# Side-chain replacements in a minibinder against a viral thymidine kinase

The target was a thymidine kinase from a viral metagenome, and the sequence used may represent a single domain of the protein.

Target sequence: MSDTRISLILGCMYSGKSTELVRQVSRYKAIGIQTIIINSERDTRTGLSVSTHSGKTVGAIKLTQLMHFAKMDIFFDYSVIAIDEGHFFNDLLEFIKYAEPYNKIIIISGLDGDYKREPIGDILKVIPFCDDVVKLKALDMVDKDGSEAIFSKRIVESDEQFLVGAQESYIAVSRKNYIN

The site centred on a stretch of target strand that included A60, I61 and K62. Beside it lay a nonpolar patch formed by target F69, M72 and I74, with the more polar H68, Q34 and Y78 nearby. The binder was a 93-residue minibinder.

Starting design: SDEDENFGVLDVNREYKDGKASVIIRYGNREKEWILPSSEETGDEIYDEALFETLKYFEEVLDAETKEEKREIVEEMFEEADEIMEEYRELLQ

Predicted structure:
Amino acid sequence: MSDTRISLILGCMYSGKSTELVRQVSRYKAIGIQTIIINSERDTRTGLSVSTHSGKTVGAIKLTQLMHFAKMDIFFDYSVIAIDEGHFFNDLLEFIKYAEPYNKIIIISGLDGDYKREPIGDILKVIPFCDDVVKLKALDMVDKDGSEAIFSKRIVESDEQFLVGAQESYIAVSRKNYIN
Amino acid sequence: SDEDENFGVLDVNREYKDGKASVIIRYGNREKEWILPSSEETGDEIYDEALFETLKYFEEVLDAETKEEKREIVEEMFEEADEIMEEYRELLQ
């Protein structure tokens, strides 16, 4: 493997971040490169895994902390490490710094902001370490007219930063529909 | 239950609460929880060992050709997890 590459896929809910992460990971698995997808235990959705055309599966593991995986010898067996919902890992930045000298391809997806458009955890602090950063967009769910959406708007009342496992409590909205 | 099986996703979870470490492994159609009286540091060691050993079996399951082979490896995984937890239970007494 060449030098470490770090890619970050940002966007609001419904922007397709996890689908894009799977798309990028699958290409490496298809050519026989050992890959793993890490999901957060804080995400109540079914974990992500994907089968290639050859019938091989990119396995997914659900973890609470990335550094528990990183400290194991088996960490060195994976050339491609994909992290879905990276904003849920409070050791994300620590993991990136640890992994950087070991020639890894690291692909991270996550929310760039909470429902108040404030940072979540360390996800944005990863940007200076990345070779690539992309922000995906959803479509506005208020007007449903094909307008692009960049914000997650909460449709239930709560002061918590995010409602883990309650995706139905959010909609993707344009700037116009967020501020009004 | 012997319902839908997902061999693509391994879930090894842990919590530390009130002087107890909880380790939960969910894989295929199997799920089991172990609760041990432990410090948080020792609980992390238990979790790390469980994750390390189950990840080895996970890779074997992903490579196996038939569902029957996968199920046999999953049973071996949970047997190994039971042995690990029993060793820690003895150490913690």
């Amino acid at each position: 493997m060449s030098d470490t590459r770090i890619s970050l896929i940002l966007g609001c809910m419904y922007s397709g971040k996890s689908t894009e992460l799977v798309r990028q990971v699958s290409r490496y698995k298809a050519i026989g490169i050992q890959t793993i997808i890490i999901n957060s235990e804080r995400d109540t959705r079914t974990g992500l895994s994907v089968s290639t055309h050859s019938g091989k599966t990119v396995g997914a593991i659900k973890l609470t902390q990335l550094m528990h995986f990183a400290k194991m010898d088996i960490f060195f067996d994976y050339s491609v490490i994909a992290i879905d919902e990276g904003h849920f890992f409070n050791d994300l930045l620590e993991f990136i710094k640890y992994a950087e000298p070991y020639n890894k391809i690291i692909i991270i997806s996550g929310l760039d902001g909470d429902y108040k458009r404030e940072p979540i955890g360390d996800i944005l602090k990863v940007i200076p370490f990345c070779d690539d950063v992309v922000k995906l967009k959803a479509l506005d769910m208020v007007d449903k007219d094909g307008s692009e959406a960049i914000f997650s708007k909460r449709i239930v009342e709560s002061d918590e930063q995010f409602l883990v496992g309650a995706q139905e409590s959010y909609i993707a909205v344009s700037r116009k529909n967020y501020i009004n | 239950s012997d319902e839908d099986e997902n061999f693509g996703v391994l879930d090894v979870n842990r919590e530390y609460k009130d002087g107890k470490a909880s380790v939960i492994i969910r894989y295929g159609n199997r799920e089991k929880e172990w609760i041990l009286p432990s410090s948080e540091e020792t609980g992390d060691e238990i979790y790390d060992e469980a994750l390390f050993e189950t990840l080895k079996y996970f890779e074997e399951v992903l490579d196996a050709e038939t569902k029957e082979e996968k199920r046999e490896i999953v049973e071996e995984m949970f047997e190994e997890a039971d042995e690990i937890m029993e060793e820690y239970r003895e150490l913690l007494q």

All structures and outcomes described here came from computation, and no affinity was measured. In the starting model, binder G8 and L10 hydrogen-bonded to the backbone of the target strand, while the binder's first helix laid L51, F52, L55, F58 and L62 against the target surface. Every replacement was made in the binder. Each mutant was built from, and compared with, the best design at that point, termed the reference.

1. D11H, D48H and F58L were introduced together, and predicted affinity fell sharply. In the reference, binder D11 lay against target K62 near the like-charged E41, binder D48 hydrogen-bonded to target H68, and binder F58 covered target G59, A60 and I61. The mutant could not be placed reliably on the target, and the loss could not be assigned to any one replacement.

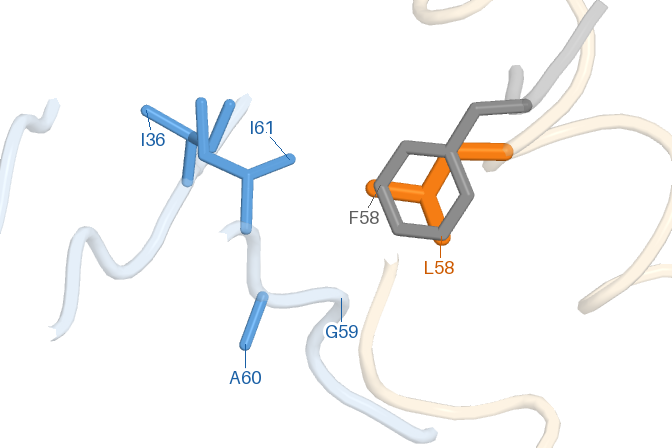
F58L is shown with the old side chain in gray, the new one in orange, and target I36, G59, A60 and I61 in blue. Dashes in these pictures mark polar contacts in a single prediction; some don't hold up in repeat predictions, and the text doesn't count them.

2. With L62I, predicted affinity fell far below that of the reference. The leucine had rested on target T57 and G59, whereas the mutant had no dependable binding geometry. Isoleucine is the same size but branches closer to the backbone, which may have suited both the helix and this surface less well.

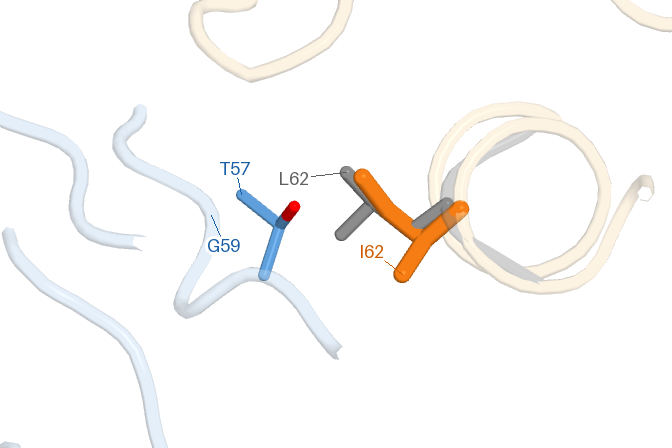
L62I is overlaid on the reference pose beside target T57 and G59.

3. L51F produced a large fall in predicted affinity. Binder L51 had fitted against target L63 and M72, and no trustworthy complex emerged with phenylalanine there. Since both side chains are nonpolar, the likelier difficulty was accommodating a larger, rigid ring.

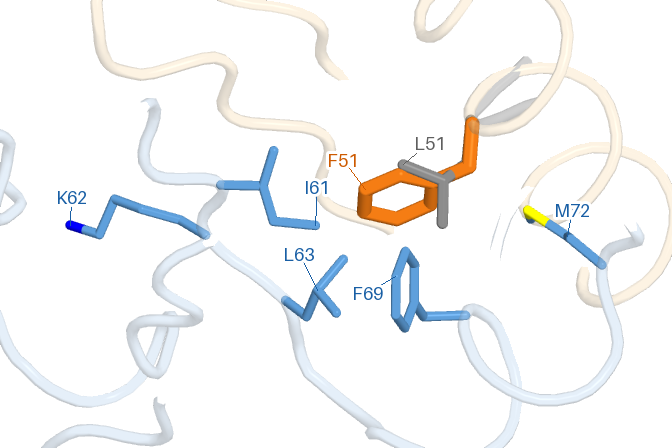
L51F is superimposed on the reference pose among target I61, K62, L63, F69 and M72.

4. After G8P, predicted affinity fell steeply. The glycine, in a binder loop, had made a backbone hydrogen bond with target A60, and the mutant's position on the target was uncertain. Proline lacks an amide hydrogen and restricts backbone angles, either of which could have disturbed pairing with the target strand.

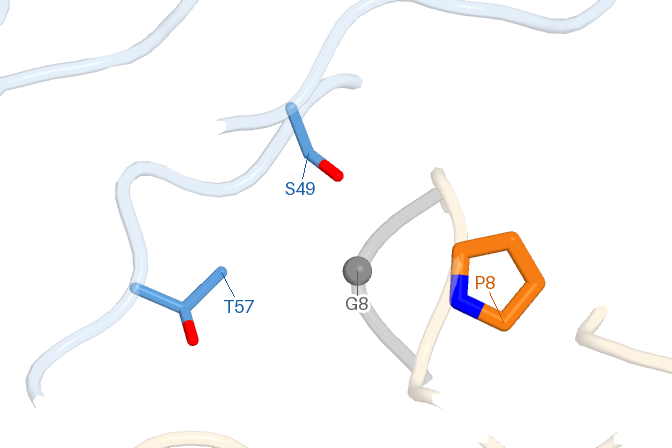
G8P is laid onto the reference pose near target S49 and T57.

5. The L55N mutant showed a marked fall in predicted affinity. The leucine had reached from the first helix to target I61, F69 and I74, and the asparagine version gave no well-defined complex. A polar amide would probably give up water in this nonpolar patch without finding enough hydrogen-bond partners to compensate.

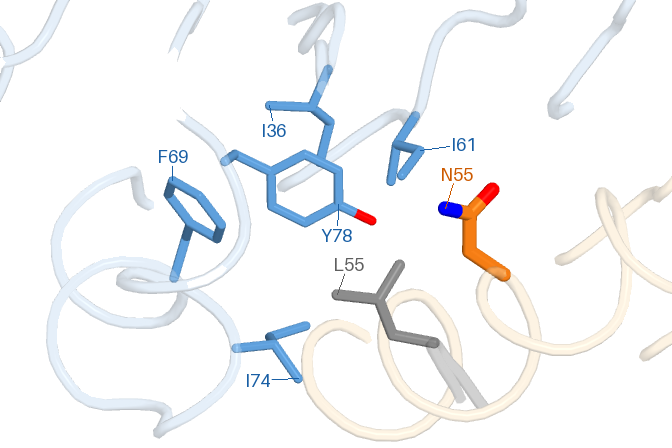
L55N is shown with target I36, I61, F69, I74 and Y78.

6. When G8R, D11Q and Y47W were combined, predicted affinity fell substantially. Binder G8, D11 and Y47 had contacted target A60, K62 and H68, respectively, but the new model was too uncertain for its contacts to be read. Added bulk at position 8 or 47 may have interfered, although neither effect was isolated.

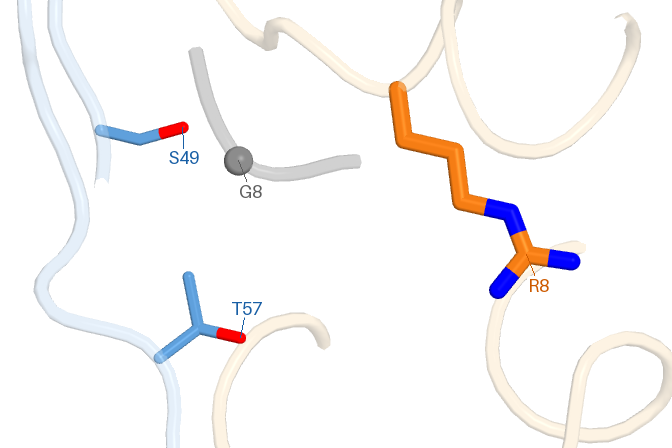
G8R is overlaid on the reference pose next to target S49 and T57.

7. R14I, Y47E and L55D together brought a steep fall in predicted affinity. Binder R14 had hydrogen-bonded to target H68, against which binder Y47 also leaned, and the mutant found no reliable placement. A charge at position 55, facing target I61, F69 and I74, was a plausible contributor given the L55N result, but the other replacements may also have mattered.

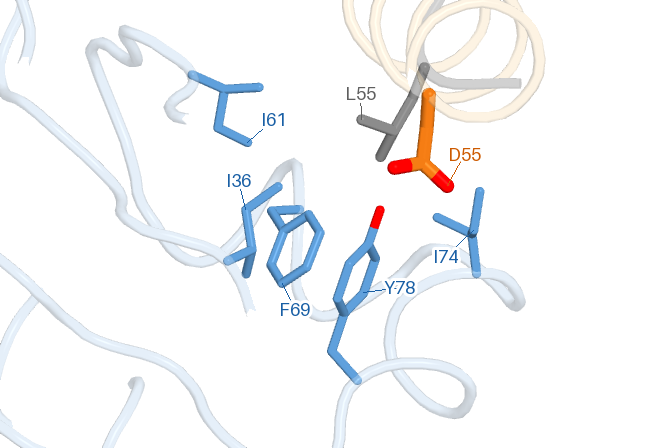
L55D is superimposed on the reference pose with target I36, I61, F69, I74 and Y78.

8. With Y27L, predicted affinity rose, and this mutant became the reference. Position 27, in the binder's second strand, made no persistent target contact as either tyrosine or leucine. Elsewhere, binder L51 lost its contact with target L63. The contacts did not explain the gain, which may have arisen indirectly through the binder's own packing.

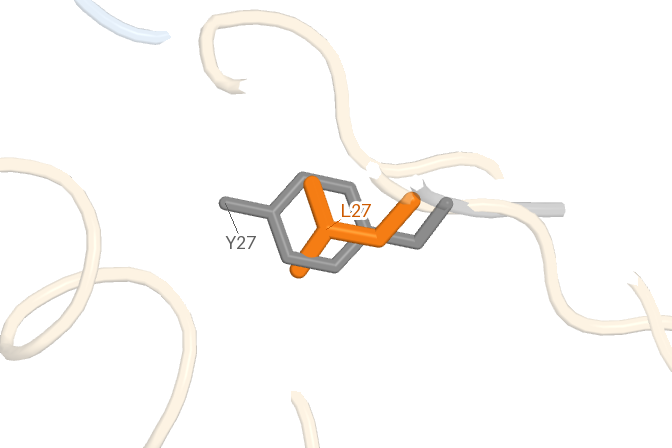
Y27L is shown with no target residue near enough to be drawn.

9. L10H caused predicted affinity to fall heavily. Like the leucine in this first-strand position, the histidine made backbone hydrogen bonds with target A60 and K62 and lay against target I61. The contact pattern therefore did not account for the loss, although a polar imidazole was presumably a poorer partner for the isoleucine.

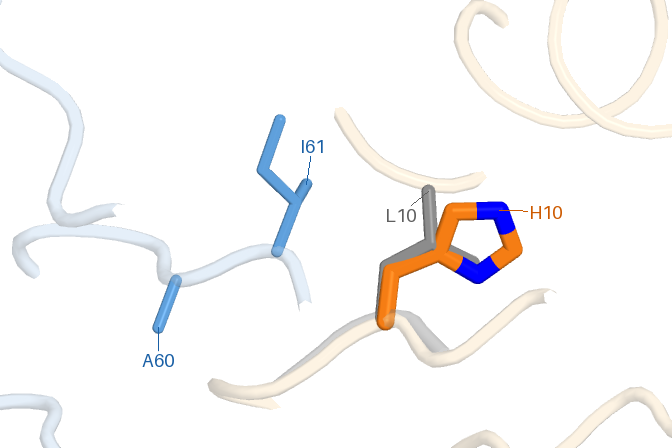
L10H is shown beside target A60 and I61.

10. For the combination of V9G, N13M and E59Q, predicted affinity fell sharply. Binder V9 had touched target G47 and K62, binder N13 had touched target E41, and binder E59 had hydrogen-bonded to target Q34 and Y78. No credible arrangement was obtained for the mutant. Glycine may have loosened the binder's first strand, but its effect could not be separated from the others.

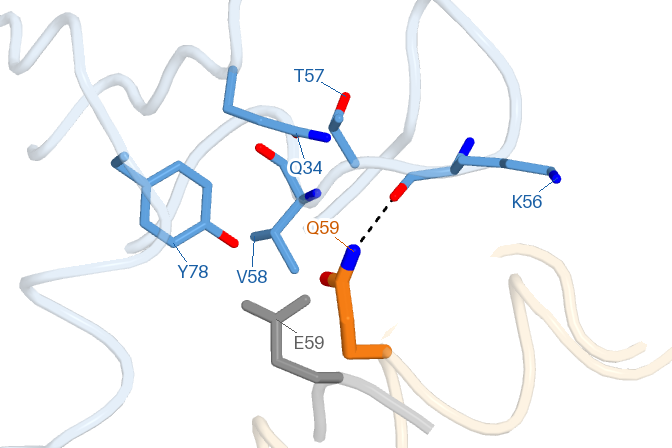
E59Q appears with target Q34, K56, T57, V58 and Y78.

11. D48S, F58W and E59D jointly led to a large fall in predicted affinity. Binder S48 lacked the former hydrogen bond to target H68 and only grazed target M72. The shorter binder D59 still bonded to target Q34 but no longer reached Y78. Binder W58 kept the phenylalanine's contacts and added target I36, while binder L51 and L55 gained contact with target L63 and I61, respectively. More extensive packing thus did not ensure a better prediction, and the responsible replacement remained unidentified.

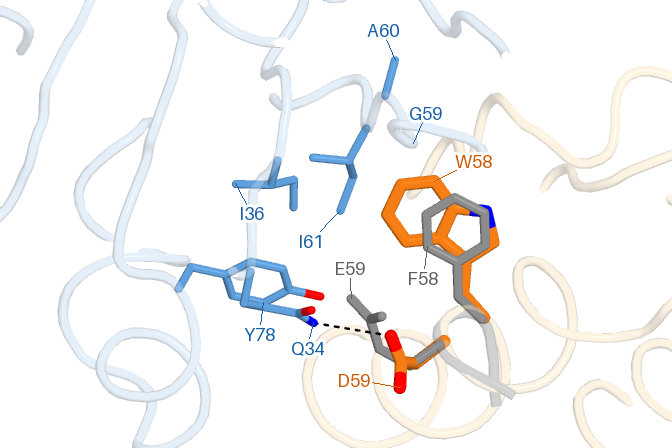
F58W and E59D are shown with target Q34, I36, G59, A60, I61 and Y78.

12. D44E gave a rise in predicted affinity and was carried forward with Y27L. The aspartate, in the first helix, had made no lasting target contact, whereas the glutamate hydrogen-bonded to target H68. Binder R14 also gained a hydrogen bond to target T64. The extra methylene probably brought the carboxylate within reach of the histidine without altering the binder's charge.

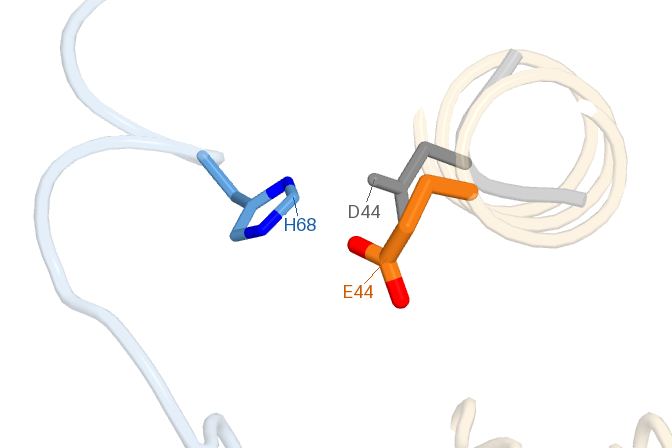
D44E is shown next to target H68.

13. L10H was tested on the updated reference, and predicted affinity again fell steeply. The backbone hydrogen bonds to target A60 and K62 survived, but this time the contact with target I61 did not. Binder D48, L55 and E59 also lost their respective interactions with target H68, F69 and Q34, and E59 approached the like-charged target D77. Both L10H results suggested that this position needed a nonpolar side chain as well as backbone pairing.

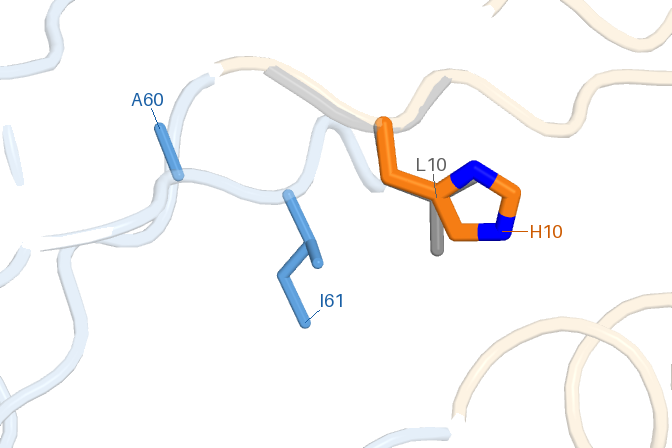
L10H appears alongside target A60 and I61.

14. Following L55Y, predicted affinity fell by a wide margin. In this reference the leucine contacted target F69 and I74. The tyrosine instead touched target I36, I61, M72, I74 and Y78, and hydrogen-bonded to Y78. Meanwhile, binder L10 lost contact with target I61, and binder E44 and D48 lost their hydrogen bonds to target H68. The larger ring appeared to gain local contacts at the cost of displacing other parts of the interface.

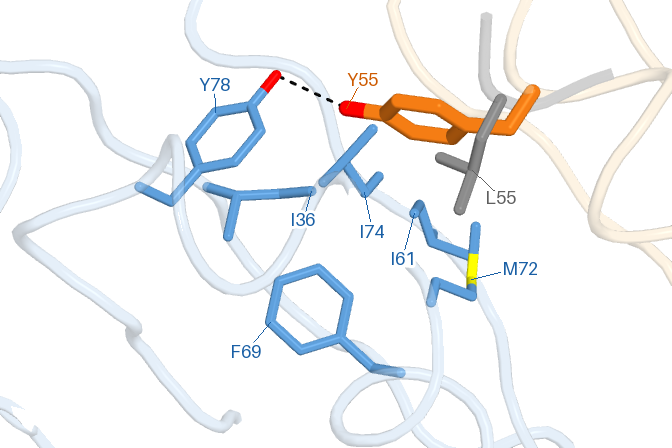
L55Y is shown among target I36, I61, F69, M72, I74 and Y78.

15. S38A, F52Y and L91E were made together, and predicted affinity rose, so all three entered the reference. Binder Y52 rested on target M72 as the phenylalanine had. Position 38, in a loop, and position 91, in the second helix, had no consistent target contact before or after. Binder D48 lost its hydrogen bond to target H68. These contacts offered no clear reason for the gain, and no single replacement could be credited.

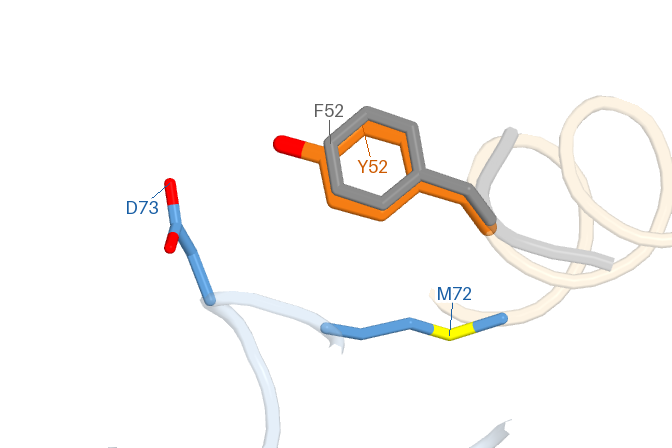
F52Y is shown beside target M72 and D73.

16. The mutant carrying N6S, D11E and E59F showed a pronounced fall in predicted affinity. Binder S6 lost the asparagine's faint contacts with target T46 and S49, while binder E11 formed a salt bridge with target K62. Binder F59 exchanged the hydrogen bonds to target Q34 and Y78 for packing against target I36, I74 and Y78. Binder L55 shifted from target I74 toward I61 and M72, and binder V9 lost contact with target K62. The new ring may have crowded L55, although the replacements were not tested separately.

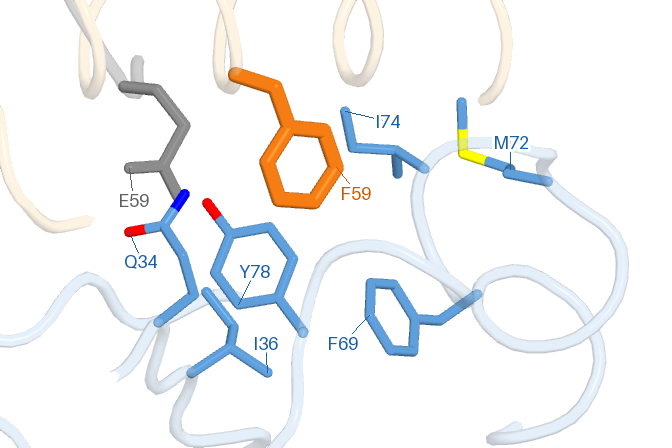
E59F appears with target Q34, I36, F69, M72, I74 and Y78.

17. E59A left predicted affinity essentially unchanged, and the reference was retained. The alanine only brushed target Y78 and lacked the glutamate's hydrogen bonds to target Q34 and Y78. Those bonds apparently offered little net benefit, perhaps because water could satisfy the same groups. Their loss alone was therefore unlikely to explain the earlier falls in mutants altered at position 59.

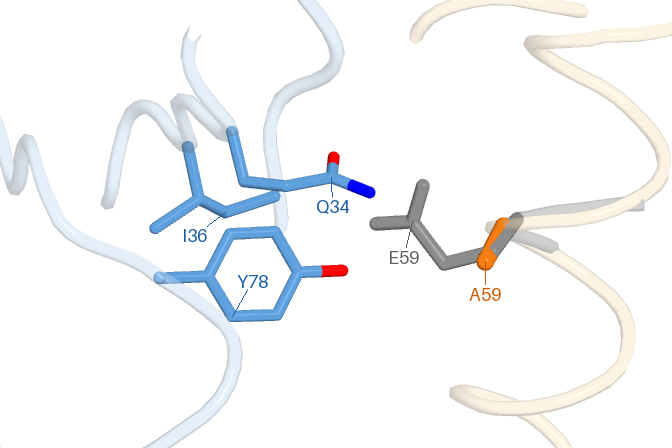
E59A is shown near target Q34, I36 and Y78.

18. With F58P, predicted affinity fell drastically. The phenylalanine had covered target G59, A60 and I61, whereas proline made only glancing contact with G59 and A60. Binder E59 left target Q34 and Y78 for a salt bridge with target K29, and binder L55 gained contact with target I61. Proline removed a broad packing surface and probably also distorted the helix.

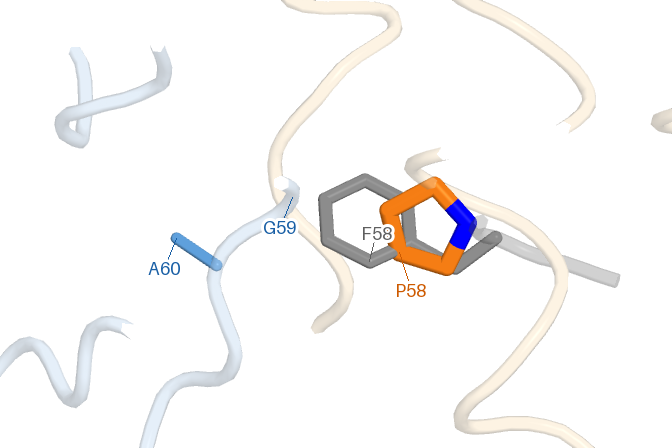
F58P is shown with target G59 and A60, with the reference binder laid onto the mutant's pose.

The best design overall was mutant 15, which carried Y27L, S38A, D44E, F52Y and L91E. Its predicted affinity was far above that of the starting design, and its interface was modelled with confidence.

Final design: SDEDENFGVLDVNREYKDGKASVIIRLGNREKEWILPASEETGEEIYDEALYETLKYFEEVLDAETKEEKREIVEEMFEEADEIMEEYREELQ

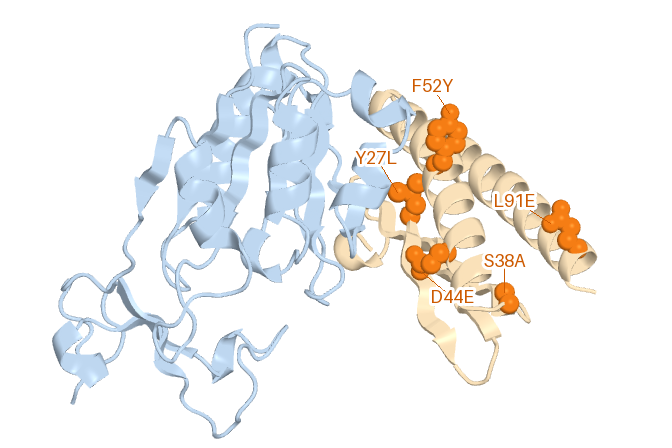
The final complex is shown with the target in pale blue, the binder in pale orange, and the side chains that differ from the start as orange spheres.

Taken together, the predictions favored a binder that paired its backbone with target A60 and K62, using glycine at position 8 and a nonpolar leucine at position 10 against target I61. Along the first helix they favored closely fitting hydrophobic side chains: binder L51 on target M72, L55 on target F69 and I74, F58 across target G59 to I61, and L62 on target T57 and G59. Either phenylalanine or tyrosine at binder position 52 could contact target M72. Among polar positions, a glutamate at 44, long enough to reach target H68, was preferred to aspartate, whereas the hydrogen bonds of binder E59 appeared dispensable. Away from the interface, leucine was preferred to tyrosine at binder position 27.

The predictions disfavored proline at binder positions 8 and 58, polar side chains at 10 and 55, aromatic enlargement at 51 and 55, and isoleucine at 62. They favored keeping the central hydrophobic fit intact and making changes around it.